Binding a helical surface of Immunity protein 68 with an antibody Fv

The surface this antibody covers on Immunity protein 68, from Bacillales, is mostly helical, with a few loop residues alongside. It mixes charged side chains with hydrophobic ones. All the structures and binding effects described here are computed predictions, and none is measured.

Target sequence: MMYIERWWGEYIGGTDDTYTLIDYFVNREFESDIPTEINVKNILQDFQLNNTREIKDLRQTKDIYYIIEKEFFQDIGCVINLLMDITAIILECQKNGKVHLTDLAGGIMDKNAVISLKVEKEEMAFLSGVLEDFIHNPLSYDLAEFCPEDDMREIAKACKEIITELNI

Starting design: VH: QVQLQESGAEVMKPGASVKISCKATGYSLLGHPMEWMKQRPGGGLEYIGEINLVFGSTYYNEKFKGKATFTADTSSNTAYMQLSSLTSEDSAVYYCARGLFDFEYWGQGTTLTVSS VL: DIELTQSPATLSVTPGDSVSLSCRASQSVEKYLHWYQQKSHEPPRLLIKYADELESGIPSRFSGSGSGTDFTLSINSVETEDFGMYFCGQSDDLPYTFGGGTKLEIK

Predicted structure:
Amino acid sequence: MMYIERWWGEYIGGTDDTYTLIDYFVNREFESDIPTEINVKNILQDFQLNNTREIKDLRQTKDIYYIIEKEFFQDIGCVINLLMDITAIILECQKNGKVHLTDLAGGIMDKNAVISLKVEKEEMAFLSGVLEDFIHNPLSYDLAEFCPEDDMREIAKACKEIITELNI
Amino acid sequence: QVQLQESGAEVMKPGASVKISCKATGYSLLGHPMEWMKQRPGGGLEYIGEINLVFGSTYYNEKFKGKATFTADTSSNTAYMQLSSLTSEDSAVYYCARGLFDFEYWGQGTTLTVSS
Amino acid sequence: DIELTQSPATLSVTPGDSVSLSCRASQSVEKYLHWYQQKSHEPPRLLIKYADELESGIPSRFSGSGSGTDFTLSINSVETEDFGMYFCGQSDDLPYTFGGGTKLEIK
């Protein structure tokens, strides 16, 4: 049972962008008995978010994707979904050390598909800063084009709870 | 060790502008919004607003819109607040502060005196 | 804006007394209520965060309680260094706001 179960699957962890992120995680080789460690810096790089010192308007989504092969890639529809999902998974890994990808999405997965996320101070500060902006201005994000206002405020409240827990 | 060092006290005439600095050490301004507060003599604290360098976005309390302007210089890890069109009502101690939904770290305060 | 009402405005006590300070919010701030101490000519100092979490380096004689709209800061056995102003502040909704303060002074 995931620590983040109380948030995961309704809005955070329950979108098409969540499945894109999980597919990104699954697209690798897993070793038995050892979680695969993934550095959040590399996740951000692979989704074209590799310069956390650059000021960007992340309230809109432009050209956020990862490349599977030459001309095949998967788009992120709302970048804020990706960042919320990554942040929630970081919290899970801080509490339980690891997460099985089946717990994130369900379905049949390789029994060795277990990951842990490693986050550096710079990337954690980037995620925190973006999510704090979202919490203060949820209706300014492109996600609001697809979600009613009450749902956006509920998502923002969940984000606030998650990053508050990470602060401890 | 996180520390916030503000610029020194200022004495200004009405109508002038002043720029208060807040140099952060022990962390990067990029991922942590800088908060600004005002405290008038014998009074409570008022929240002015914040700057979030991830987007270069700012929030200003309505009471301070047009009065305060936030900027920052990431190369020197320093945040700035400019106060414009000064009046005697702007005489106060100004603080920068940092914390995730708390205000764990505070600058030492910058005393601004506006007099004719 | 969320109003924070602190009471009493002044507490006069002798060192060794135990005291409680009240902060009441005009609407729920959940647990996003923090307590600060301020001595003359010094910046505020965070004592209690998120209603009841003791900040690192703060003596254990300080404690906080409450959620929603009613919050209490308790000081068990006041020491001479504890005299000064105490503010509550909320970070549930923008603009963040502070209470008017309680002055803790020697009797």
């Amino acid at each position: 049972m995931m620590y983040i179960e109380r948030w995961w699957g309704e809005y955070i962890g329950g979108t098409d962008d969540t499945y894109t992120l999980i597919d990104y995680f699954v697209n690798r080789e897993f070793e038995s008995d050892i979680p695969t460690e993934i550095n959040v810096k590399n996740i951000l790089q692979d989704f074209q978010l590799n310069n956390t010192r650059e000021i960007k308007d992340l309230r809109q989504t432009k050209d956020i994707y990862y490349i599977i092969e030459k001309e095949f890639f998967q788009d992120i529809g709302c970048v804020i979904n990706l960042l919320m999902d990554i942040t929630a998974i970081i919290l899970e890994c801080q509490k339980n050390g690891k997460v099985h990808l089946t717990d994130l999405a369900g379905g049949i997965m390789d029994k060795n598909a277990v990951i842990s996320l490693k986050v550096e101070k710079e990337e954690m500060a980037f995620l925190s800063g973006v999510l704090e902006d979202f919490i203060h201005n949820p209706l300014s994000y492109d996600l609001a084009e697809f979600c009613p206002e009450d749902d956006m405020r509920e998502i923002a409240k969940a984000c606030k709870e998650i990053i508050t827990e990470l602060n401890i | 060790q996180v520390q916030l060092q503000e610029s020194g006290a200022e004495v200004m005439k009405p109508g002038a502008s002043v720029k208060i600095s807040c140099k952060a050490t022990g962390y990067s301004l990029l991922g942590h919004p800088m908060e600004w507060m005002k405290q008038r003599p014998g009074g409570g604290l008022e929240y002015i607003g914040e700057i979030n360098l991830v987007f270069g976005s700012t929030y200003y309390n309505e009471k301070f819109k047009g009065k305060a302007t936030f900027t920052a210089d990431t190369s020197s890890n320093t945040a700035y607040m400019q106060l414009s069109s000064l009046t005697s009502e702007d005489s106060a101690v100004y603080y920068c502060a940092r914390g995730l939904f708390d205000f764990e770290y505070w600058g030492q305060g910058t005393t601004l005196t506006v007099s004719s | 804006d969320i109003e924070l009402t602190q009471s009493p405005a002044t507490l006069s006590v002798t060192p060794g007394d135990s005291v409680s300070l009240s902060c009441r919010a005009s609407q729920s701030v959940e647990k996003y209520l923090h307590w600060y101490q301020q001595k003359s000519h010094e910046p505020p100092r965070l004592l209690i965060k998120y209603a009841d979490e003791l900040e690192s380096g703060i003596p254990s004689r300080f404690s906080g309680s409450g959620s929603g709209t009613d919050f209490t800061l308790s000081i068990n056995s006041v020491e001479t260094e504890d005299f000064g102003m105490y503010f509550c502040g909320q970070s549930d909704d923008l603009p963040y706001t502070f209470g008017g303060g309680t002055k803790l002074e020697i009797k």

Heavy and light chain residues carry the prefixes H: and L:, and residues without a prefix belong to the target. Numbering is sequential along each chain and follows no antibody scheme.

At the start, CDR-H1 meets Arg53 and Glu132, while CDR-H2 lies along the helix around Gly129. CDR-H3 reaches from Glu132 to Lys160 and Ile163 on another helix, and the light chain covers Lys157, Lys160, Thr164 and His136. Each candidate is built on, and compared with, the best design so far, called the working design.

With H:histidine 32 to phenylalanine in place, the binder is predicted to bind better. In CDR-H1, the histidine has no steady partner, whereas the phenylalanine rests against Ile168, so hydrophobic burial is a likely cause. Elsewhere, H:Asn52 gains a hydrogen bond to Glu132 and H:Phe101 reaches Ile135, although H:Glu50 loses its bond to His136. The substitution is kept.

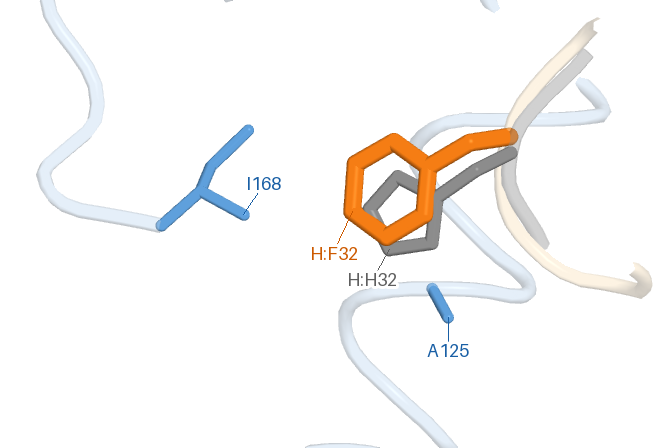
H:histidine 32 to phenylalanine, with the old side chain gray, the new one orange, and the target's Ala125 and Ile168 blue. The close-ups each come from a single predicted structure, whose polar contacts are dashed; the description keeps to bonds found in a majority of the models.

Here is what H:serine 28 to aspartate does: it raises predicted affinity. This CDR-H1 serine makes no lasting contact, but aspartate forms a salt bridge with Arg53. Giving an idle position a partner of opposite charge probably explains the gain, and this candidate becomes the working design.

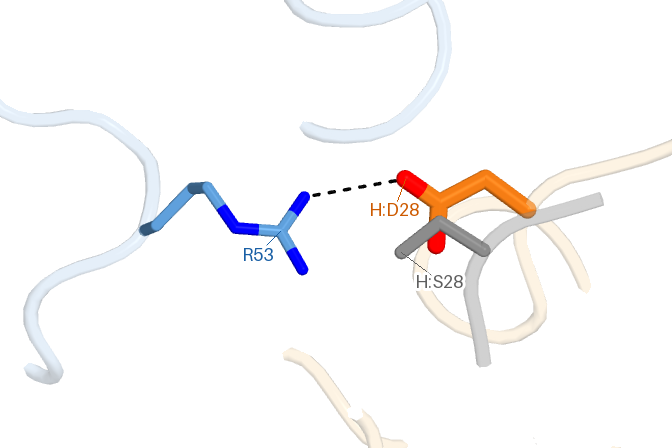
H:serine 28 to aspartate, beside Arg53.

What is modelled next is L:tyrosine 96 to glutamine, and it appears to impair binding. The CDR-L3 tyrosine both hydrogen bonds to His136 and lies against it. Glutamine can form hydrogen bonds too, but it is shorter and more flexible, and here it holds no steady contact. The tyrosine stays.

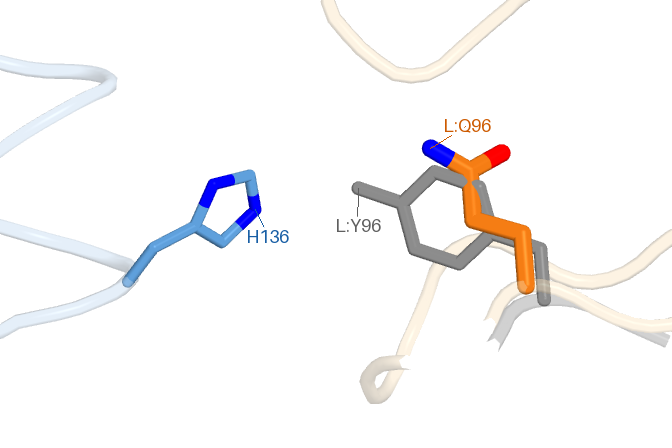
L:tyrosine 96 to glutamine, beside His136.

For H:aspartate 28 to glutamine together with H:leucine 30 to tyrosine, essentially no effect on affinity is expected. The salt bridge to Arg53 becomes a hydrogen bond, while the tyrosine keeps the leucine's contact with Arg53 and adds Phe126. A loss and a gain may cancel, or neither may matter much. The working design is unchanged.

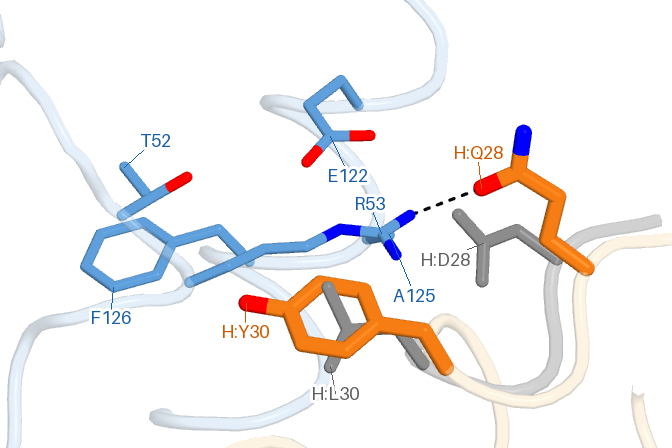
H:aspartate 28 to glutamine and H:leucine 30 to tyrosine, near Arg53, Ala125 and Phe126.

With L:tyrosine 32 to serine in place, the binder is predicted to bind worse. The CDR-L1 ring lies against Lys160. Serine offers that lysine a hydrogen bond instead, but the bond from the L:Asp92 backbone to Lys160 disappears. The ring plausibly supports the lysine's long hydrocarbon stem and positions its tip, and it is retained.

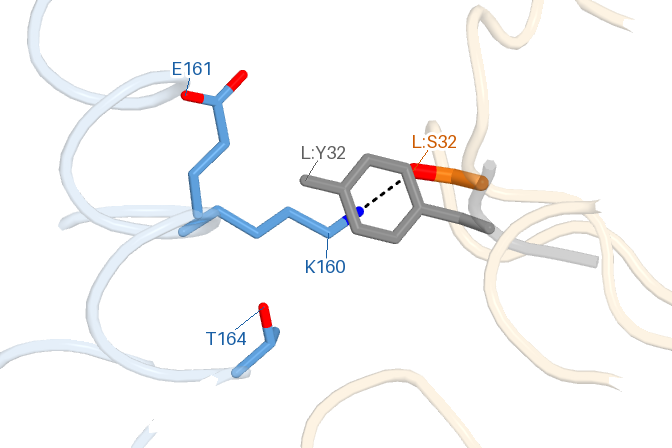
L:tyrosine 32 to serine, near Lys160, Glu161 and Thr164.

Here is what H:proline 33 to lysine and L:tyrosine 32 to lysine do together: they lower predicted affinity sharply. Beforehand, the proline sits against Glu132 and the tyrosine against Lys160. Afterwards the binder cannot be placed reliably, so there are no new contacts to read. Repulsion from Lys160 or a loosened CDR-H1 is conceivable, but neither substitution can be singled out. Both are dropped.

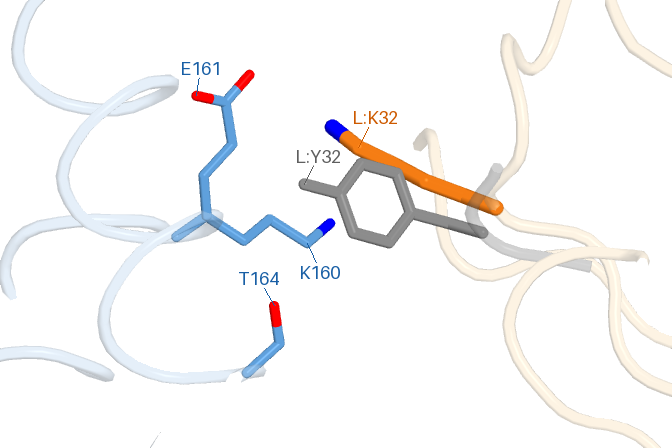
L:tyrosine 32 to lysine, laid onto the earlier design's pose near Lys160, Glu161 and Thr164.

The next candidate models H:valine 54 to leucine with L:glutamate 55 to valine, and it appears to enhance binding in the prediction. In the working design, the CDR-H2 valine touches only Gly129, whereas the longer leucine also reaches Phe126 and Val130. H:Asp28 gains contact with Ala125 as well. The CDR-L2 position has no steady target partner before or after. Fuller hydrophobic packing is the natural explanation, though the leucine is not tested alone. Both substitutions are carried forward.

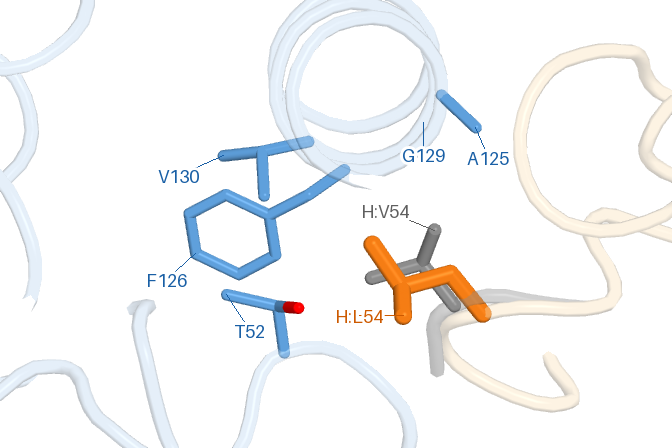
H:valine 54 to leucine, near Phe126, Gly129 and Val130.

The predicted effect of H:leucine 100 to tyrosine on affinity is strongly detrimental. This CDR-H3 leucine fits against Glu132 and Ile163. Tyrosine keeps Ile163, reaches Ile168 and hydrogen bonds to Ser128, but leaves Glu132. Meanwhile, the hydrogen bonds from the H:Gly31 backbone to Ser128 and from H:Ser57 to Asp133 vanish, as does the contact of H:Asp28 with Ala125. The ring seems to win its contacts by displacing other loops. Leucine remains.

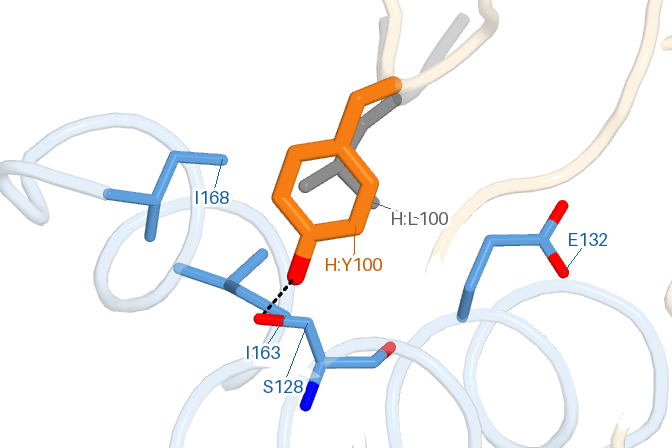
H:leucine 100 to tyrosine, among Ser128, Glu132, Ile163 and Ile168.

With H:asparagine 52 to arginine in place, the binder is expected to bind far worse. The CDR-H2 asparagine hydrogen bonds to Glu132 and to the backbone of Gly129. Arginine makes a salt bridge with Glu132 but merely leans on Gly129. Although H:Phe55 gains contacts, both H:Asp28 and H:Leu30 lose Arg53, suggesting that the long side chain shifts the heavy chain on the target. The candidate is set aside.

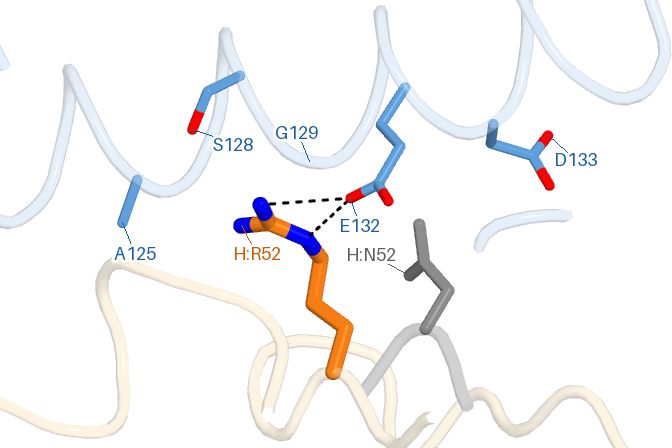
H:asparagine 52 to arginine, near Gly129, Glu132 and Asp133.

Here is what H:aspartate 28 to glutamate does: it leaves predicted affinity about the same. The longer side chain gives up the Arg53 salt bridge, keeps Ala125 and settles against Lys121 and Glu122. That bridge therefore seems replaceable by other contacts. The working design keeps aspartate.

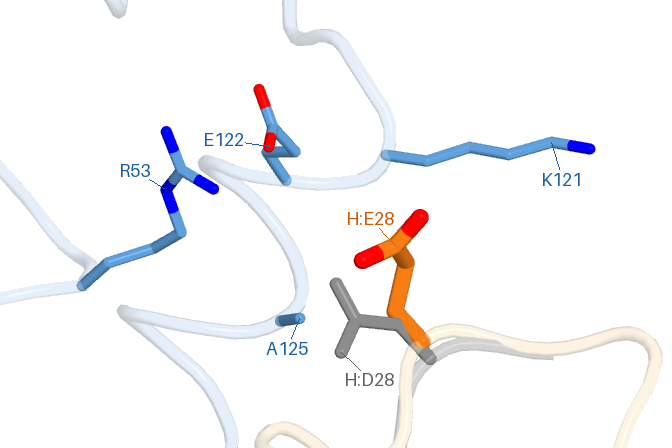
H:aspartate 28 to glutamate, with Arg53, Lys121, Glu122 and Ala125.

What is modelled now is H:leucine 100 to isoleucine with L:leucine 94 to asparagine, and it appears to impair binding severely. Isoleucine, which branches closer to the backbone, keeps Ile163 but trades Glu132 for Ile168. In CDR-L3, asparagine only grazes His136, where leucine packs against it. The hydrogen bonds of H:Gly31 and H:Ser57 are lost again. Either substitution could be responsible, and neither is kept.

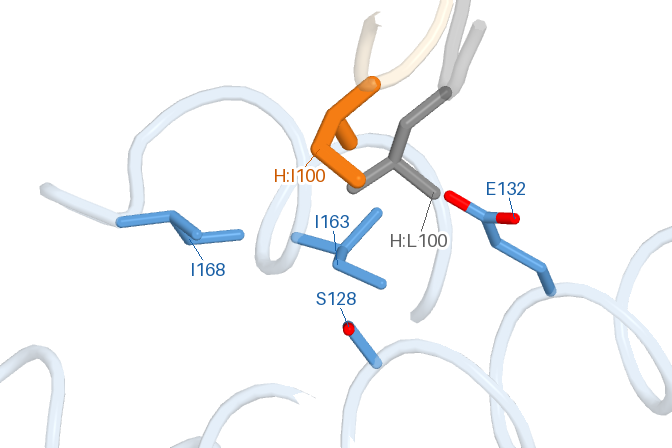
H:leucine 100 to isoleucine, among Ser128, Glu132, Ile163 and Ile168.

The expected effect of H:asparagine 52 to serine with L:glutamate 30 to aspartate is detrimental to affinity. Serine still bonds to Glu132 but no longer to the Gly129 backbone. In CDR-L1, aspartate loses the glutamate's salt bridge to Lys157 while staying near the like charge of Glu161. Both side chains may simply be too short, though their separate costs are unknown. The pair is discarded.

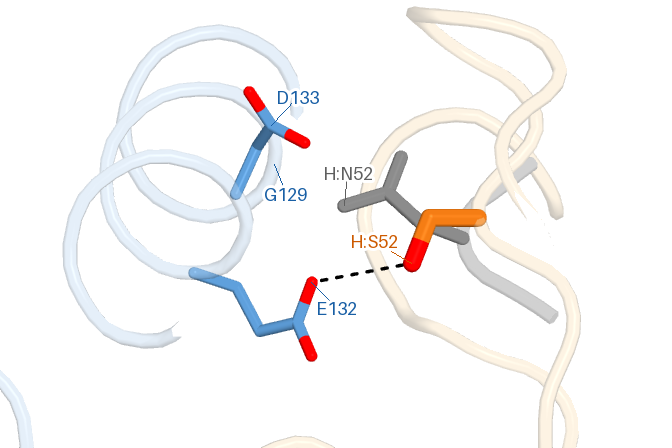
H:asparagine 52 to serine, near Gly129, Glu132 and Asp133.

With H:aspartate 28 to proline and L:leucine 94 to isoleucine in place, the binder is predicted to bind worse. Proline touches Lys121 and Ala125 but makes no salt bridge with Arg53, and isoleucine scarcely reaches His136. The H:Gly31 backbone also switches its hydrogen bond from Ser128 to Gly129. A reshaped CDR-H1, weaker packing on His136, or both could explain the result. Neither substitution is adopted.

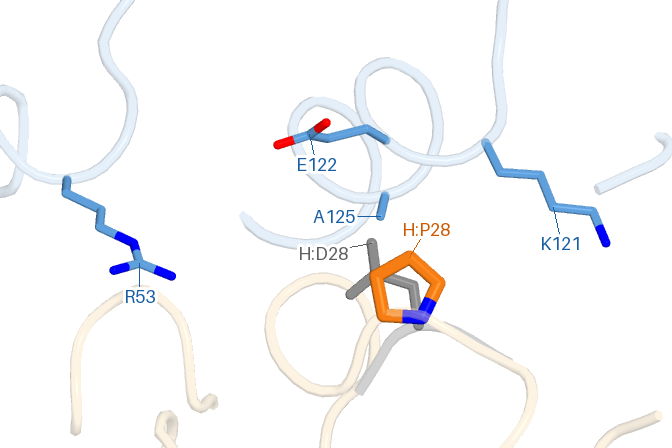
H:aspartate 28 to proline, with Arg53, Lys121, Glu122 and Ala125.

Here is what L:tyrosine 32 to phenylalanine does: it keeps computed affinity roughly unchanged. Both rings lie against Lys160. Read alongside the serine candidate, this suggests that the ring matters and the hydroxyl is dispensable. Tyrosine stays in the working design.

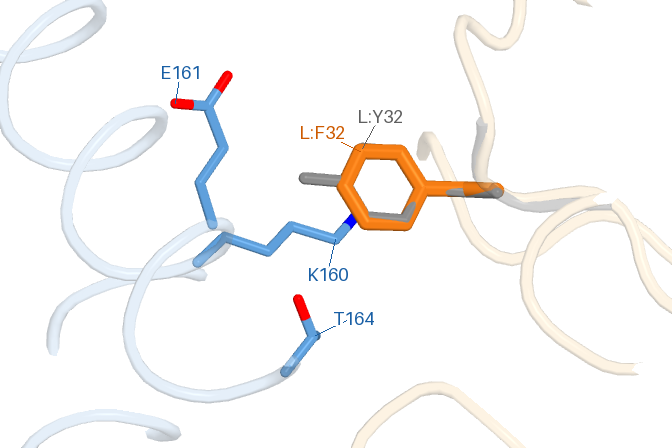
L:tyrosine 32 to phenylalanine, near Lys160, Glu161 and Thr164.

What is modelled in this case is H:phenylalanine 32 to tryptophan, and it appears to impair binding. Tryptophan keeps Ile168 and adds Ala125, but H:Asp28 loses Ala125, the H:Gly31 and H:Ser57 hydrogen bonds break, and H:Glu35 comes close to the like-charged Glu132. The larger ring probably overfills a space that suits phenylalanine, so it is not kept.

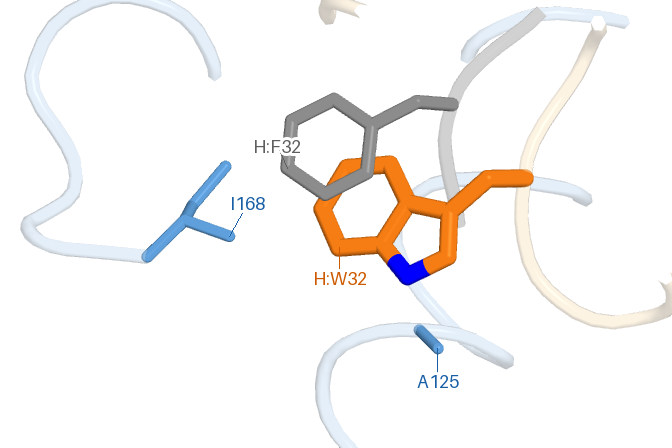
H:phenylalanine 32 to tryptophan, with Ala125 and Ile168.

The best design overall carries H:serine 28 to aspartate, H:histidine 32 to phenylalanine, H:valine 54 to leucine and L:glutamate 55 to valine. It is predicted to bind far better than the starting design, and its interface is modelled with confidence.

Final design: VH: QVQLQESGAEVMKPGASVKISCKATGYDLLGFPMEWMKQRPGGGLEYIGEINLLFGSTYYNEKFKGKATFTADTSSNTAYMQLSSLTSEDSAVYYCARGLFDFEYWGQGTTLTVSS VL: DIELTQSPATLSVTPGDSVSLSCRASQSVEKYLHWYQQKSHEPPRLLIKYADELVSGIPSRFSGSGSGTDFTLSINSVETEDFGMYFCGQSDDLPYTFGGGTKLEIK

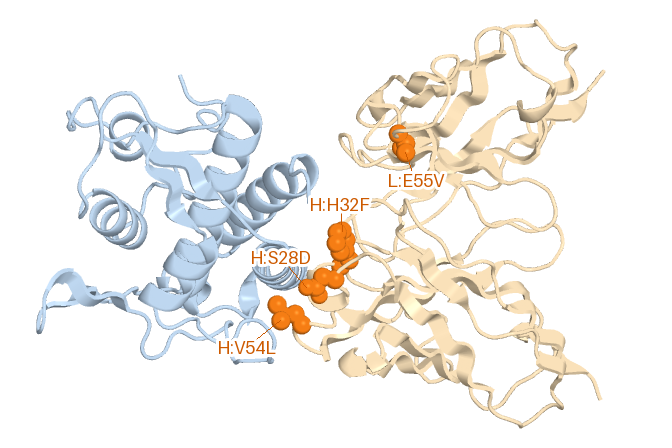
The whole final complex, with the target pale blue, the binder pale orange, and side chains that differ from the start as orange spheres.

For this target, the predictions favor hydrophobic side chains of closely matched size on the heavy chain: phenylalanine at H:32 against Ile168, leucine at H:100 against Glu132 and Ile163, and probably leucine at H:54 over Phe126, Gly129 and Val130. They favor a compact asparagine at H:52, bonding to both Gly129 and Glu132, and an acidic residue of either length at H:28. On the light chain, they favor an aromatic ring at L:32 against Lys160 and tyrosine at L:96 against His136. Support for H:Pro33, L:Glu30 and L:Leu94 is less direct, since each is changed only as part of a pair.

The predictions argue against extra bulk at H:32, H:52 and H:100, and against replacing the rings at L:32 and L:96 with smaller polar side chains. A new hydrogen bond or salt bridge is not enough on this surface when it comes at the cost of contacts that neighboring loops already make.